Mutations at the interface of a minibinder and a DUF4440 protein

The starting design was a 93-residue minibinder that laid two helices against a DUF4440 domain-containing protein from Rhodospirillales. All structures were computed, and changes in binding reflect how a structure prediction model rated each interface, not measurements.

Target sequence: MNERLADLAIRECVGLHEFFLAWLRPHNGTKLDPARFDRAFDPGFRLVGPDGGVRDRAAIVGWLHDLKEGRGADFRMEVSDFRAVWQEGDAILLEYVETQYLQGKTTQRQSTALLKRASDAPAGMVWVHLQETWLQAAE

Starting design: MTKKEKLEAQIAKVLKKIHKLHNIYTQKTHANRDKYGAKMKKSKAKYGNYKEKEAKIRRGFKKDGLKIFNKGEAAAAPYHAEKAALDKQLAAV

The binder's first helix ran from target D66, past W63, L67 and R71, to L102, Q103, K105 and W134. Its second helix met target W134, the strand residues G52, G53 and R55, and D66. This design served as the first lead.

(1) A76Y replaced a second-helix alanine that had no steady target contact. Predicted binding was stronger. The tyrosine lay against target D66 and hydrogen-bonded to it, probably bridging a gap that alanine could not. Binder F61 also reached target A137, while binder H80 lost its packing against D66. This variant became the current lead.

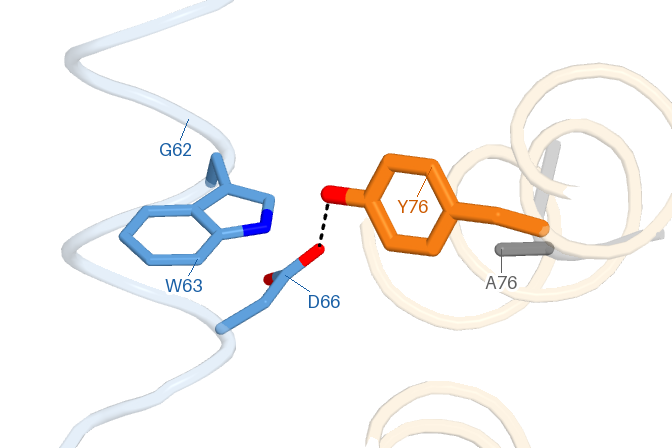
A76Y near target G62, W63 and D66, with the old side chain gray, the new one orange and target residues blue. These views use one predicted model apiece and draw its polar contacts as dashes; the discussion ignores those that don't recur across predictions.

(2) L15F, I18T and H19W altered the first helix, where L15 and I18 rested against target D66, and H19 hydrogen-bonded to its backbone and touched L67 and G70. Predicted affinity fell sharply, and the binder could not be placed reliably. Crowding or lost contacts may have been responsible, but no single mutation could be blamed.

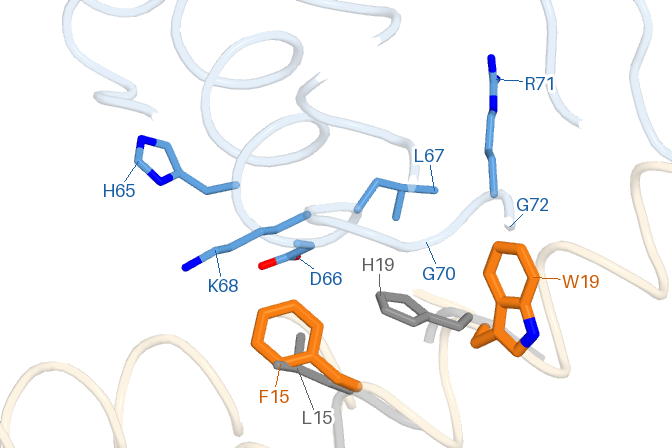
H19W and L15F, laid onto the earlier design's pose, beside target H65 to K68 and G70 to G72.

(3) K62P, G65A and Y76F changed the second helix, where K62 and G65 grazed target D51 and Y76 hydrogen-bonded to target D66. Predicted binding was greatly reduced. A65 settled against D51 and P62 still only brushed it, while F76 made no steady contact. Losing the hydroxyl and straining the helix with proline were both plausible causes.

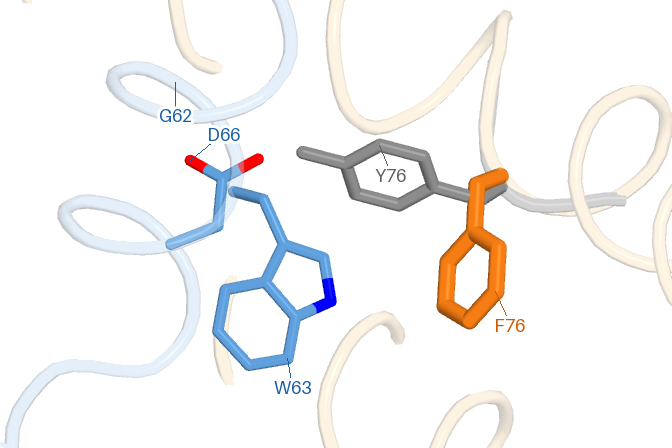
Y76F beside target G62, W63 and D66.

(4) H22F, K41H and Y76R were combined. H22 touched target L67 and hydrogen-bonded to R71, K41 had no steady partner, and Y76 held target D66. The modelled interaction got much weaker. F22 lay against target W63, L67 and R71 without the hydrogen bond, H41 stayed unengaged, and R76 sat near target R55. Repulsion between the arginines may have compounded the lost hydrogen bonds.

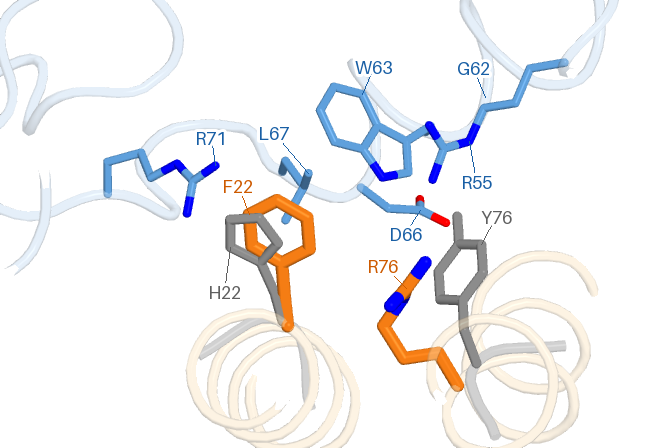
H22F and Y76R among target R55, G62, W63, D66, L67 and R71.

(5) Y76N alone exchanged the tyrosine bonded to target D66 for a small amide. The variant was inferior by the score. Asparagine can donate hydrogen bonds but made only glancing contact with D66, suggesting that the position needed reach as well as a donor.

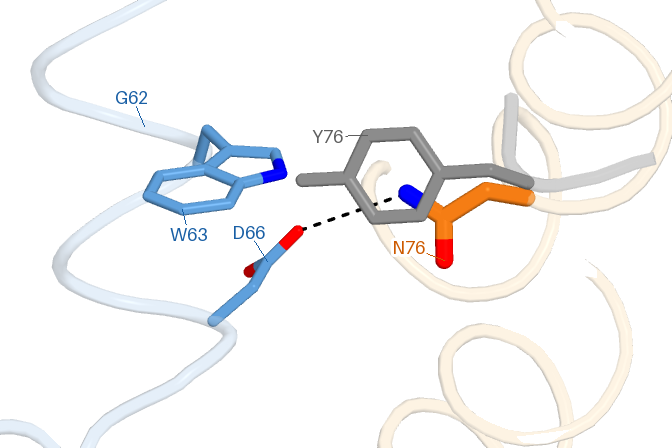
Y76N beside target G62, W63 and D66.

(6) F69Y added a hydroxyl to the second-helix ring lying on target G53 and R55. Predicted binding was far weaker. Y69 kept G53 but lost R55, and binder Y76 and F61 parted from target D66 and A137, respectively. The hydroxyl may have fitted poorly against the strand and shifted the helix.

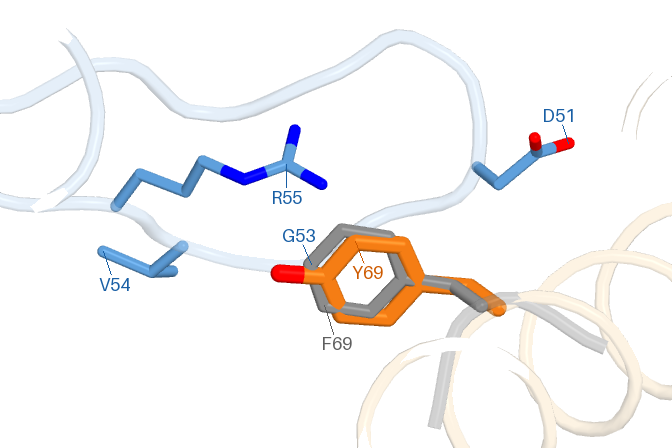
F69Y beside target D51, G53, V54 and R55.

(7) K41V replaced a first-helix lysine that had no stable contact with the target. Predicted affinity fell. Valine made no contact either, yet the distant binder Y76 lost its hold on target D66. The local contacts did not explain this.

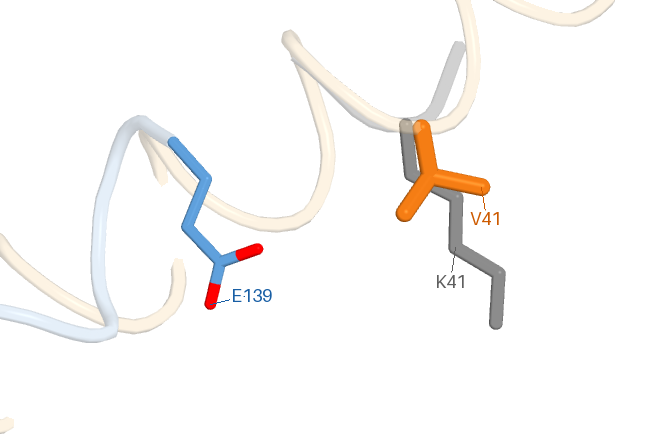
K41V with target E139.

(8) K41L put leucine, which suits helices better than valine, in place of the same unengaged lysine. Predicted binding was reduced, with no contacts changed. Since both replacements removed a positive charge, long-range attraction to target E139 was a possible, though unproven, role for the lysine.

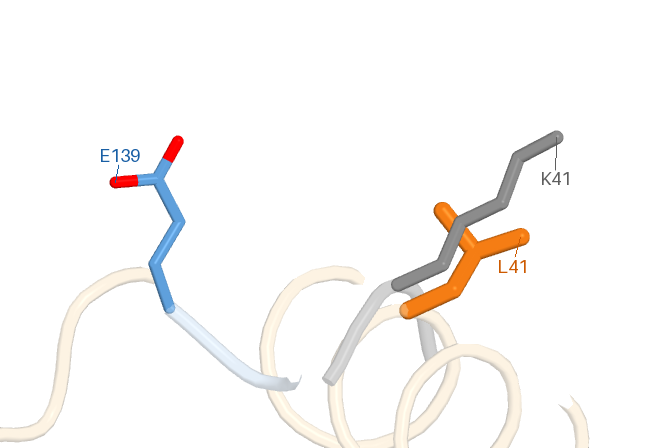
K41L with target E139.

(9) L66F enlarged the second-helix leucine that rested on target G52. The modelled interaction became far weaker, and no dependable binding arrangement emerged. Glycine lets a partner approach the backbone closely, and there may have been no room for a rigid ring.

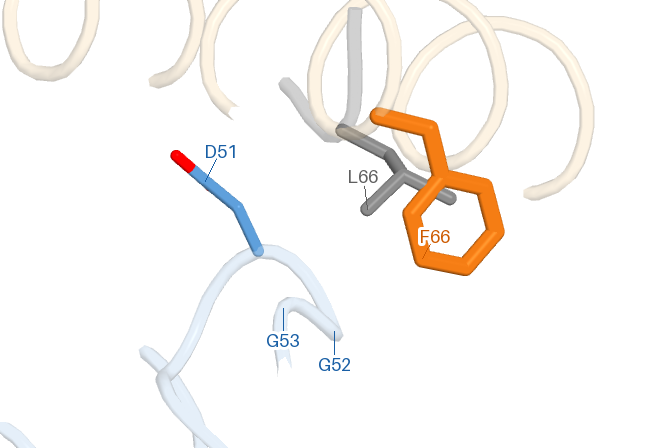
L66F beside target D51, G52 and G53.

(10) L15R put a long, positive side chain where leucine had leaned on target D66. Predicted binding was improved. The arginine only skimmed target H65, D66 and K68, but binder H19 gained a hydrogen bond to the K68 backbone. That bond, or a charge better suited to the nearby aspartate, may have explained the gain. L15R joined A76Y in the current lead.

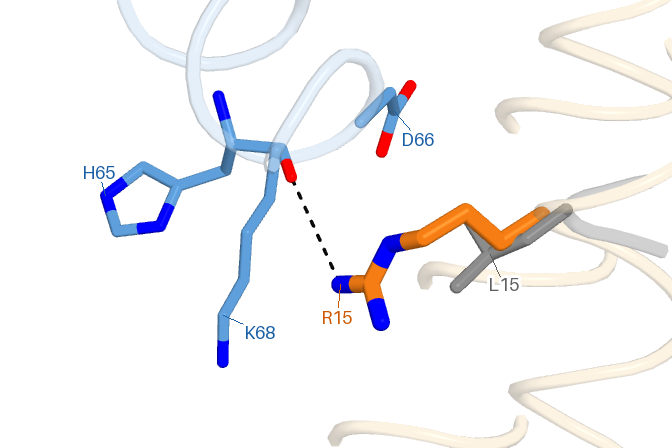
L15R beside target H65, D66 and K68.

(11) D34E lengthened the first-helix acid that formed a salt bridge with target K105. Predicted binding was essentially unchanged. The bridge persisted, and binder H30 gained a hydrogen bond to the target L102 backbone. The flexible lysine apparently accommodated either acid, and the current lead was retained.

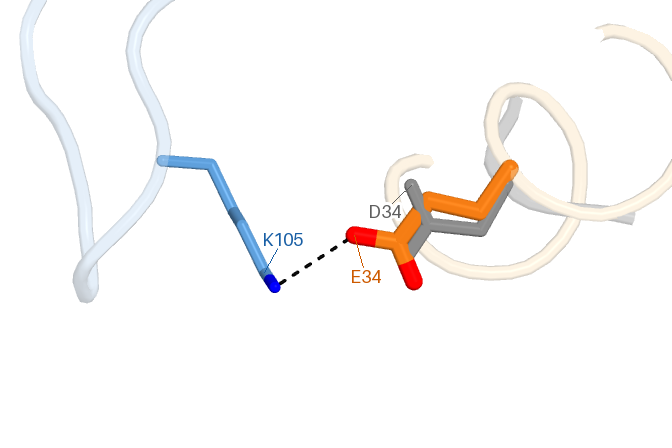
D34E with target K105.

(12) T26W, F61M and F69I spanned both helices, where T26 touched target L102 and Q103, F61 touched W134, and F69 covered G53 and R55. Predicted affinity dropped steeply. W26 extended its contacts to target K105, but M61 had no steady partner and I69 moved to target D51, with further rearrangement along the first helix. Losing both phenyl rings may have outweighed the added contacts, although the effects could not be separated.

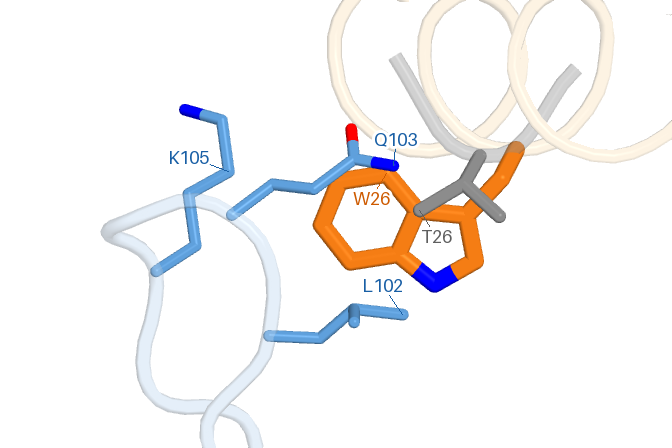
T26W beside target L102, Q103 and K105.

(13) D34E was combined with G72Y and E73W in the second helix. D34 and E73 formed salt bridges with target K105 and R55, respectively, and G72 had no steady contact. The variant was superior by the score. Y72 hydrogen-bonded to target W63, W73 lay across target R55, A59 and W63, and E34 kept its bridge. Binder R15 and H30 gained hydrogen bonds to the target backbone at K68 and L102, while binder T29 left target W134. As D34E alone had been neutral, the gain probably came from one or both aromatics, with broad packing more than replacing the bridge to R55. All three mutations entered the current lead.

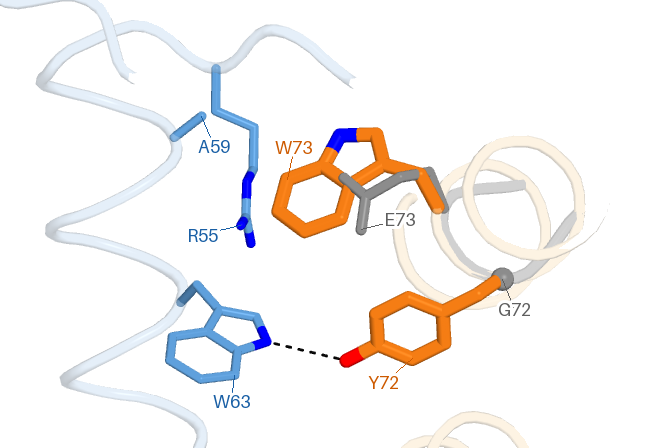
E73W and G72Y beside target R55, A59 and W63.

(14) L66K introduced a flexible, charged side chain at the leucine touching target G52. Predicted affinity held about level. K66 formed a backbone-to-backbone hydrogen bond with target D51, and binder Y25 also bonded to D51. Lysine could presumably bend aside where phenylalanine could not, but it offered no advantage and was not kept.

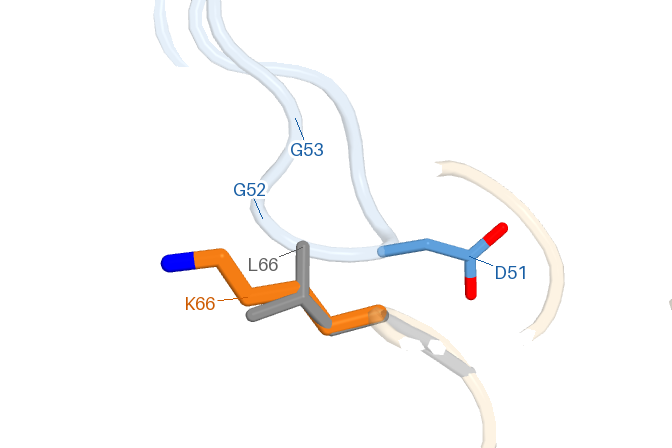
L66K beside target D51, G52 and G53.

(15) Y25H replaced a first-helix tyrosine in marginal contact with target D51. The modelled interaction stayed much the same. Histidine had no steady partner, while the backbones of binder L66 and target D51 formed a hydrogen bond. The tyrosine seemed to contribute little, and the current lead stood.

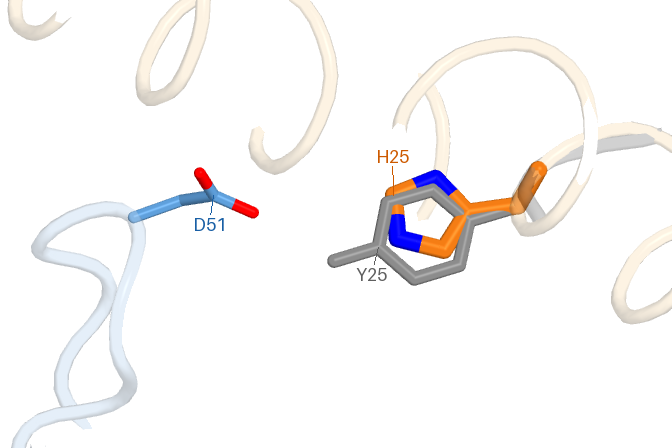
Y25H with target D51.

(16) N23A shortened the first-helix asparagine that hydrogen-bonded to target Q103. Predicted binding showed no clear change. A23 bonded to Q103 through its backbone, which may have made the amide side chain dispensable. The mutation was not adopted.

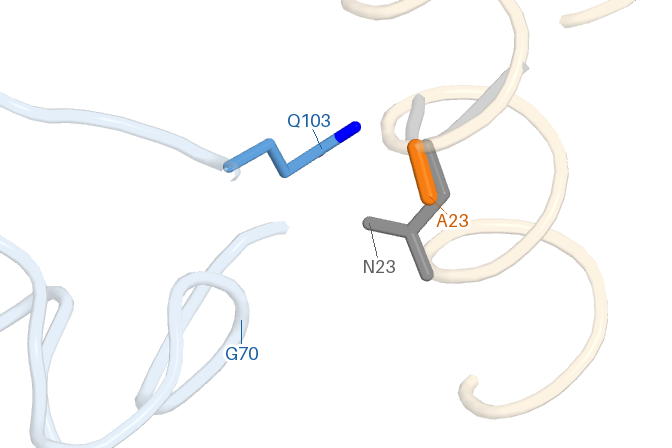
N23A beside target G70 and Q103.

The best design overall was variant 13, carrying L15R, D34E, G72Y, E73W and A76Y. Its interface was modelled with confidence, and its predicted binding was far stronger than that of the starting design.

Final design: MTKKEKLEAQIAKVRKKIHKLHNIYTQKTHANREKYGAKMKKSKAKYGNYKEKEAKIRRGFKKDGLKIFNKYWAAYAPYHAEKAALDKQLAAV

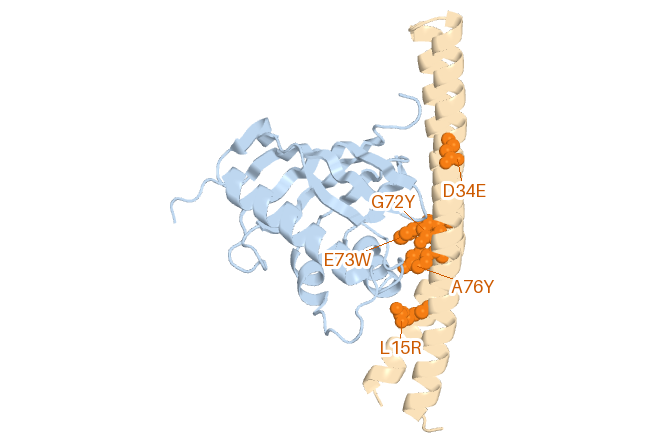
The final complex, with the target pale blue, the binder pale orange and side chains that differ from the start as orange spheres.

For this target, the predictions favored large aromatic side chains along the second helix: tyrosine at binder position 76 to reach and hydrogen-bond to target D66, the Y72 and W73 pair over target W63 and R55, and phenylalanine at 69 against target G53 and R55. Arginine was preferred to leucine at binder position 15, near a D66 also held by binder I18, H19, H80 and K83. The best model further used binder H22 at target R71, T26 and H30 around target L102, and R33 and F61 at target W134, though none was tested alone. Either acid at binder position 34 served target K105, and positions 23 and 25 tolerated the smaller residues tried.

The predictions argued against a short side chain at binder position 76, a hydroxyl on the ring at 69, phenylalanine at 66, and valine or leucine in place of K41. Combinations that removed the hydrogen-bonding side chains at 19, 22 or 76, or both phenyl rings at 61 and 69, were also strongly disfavored.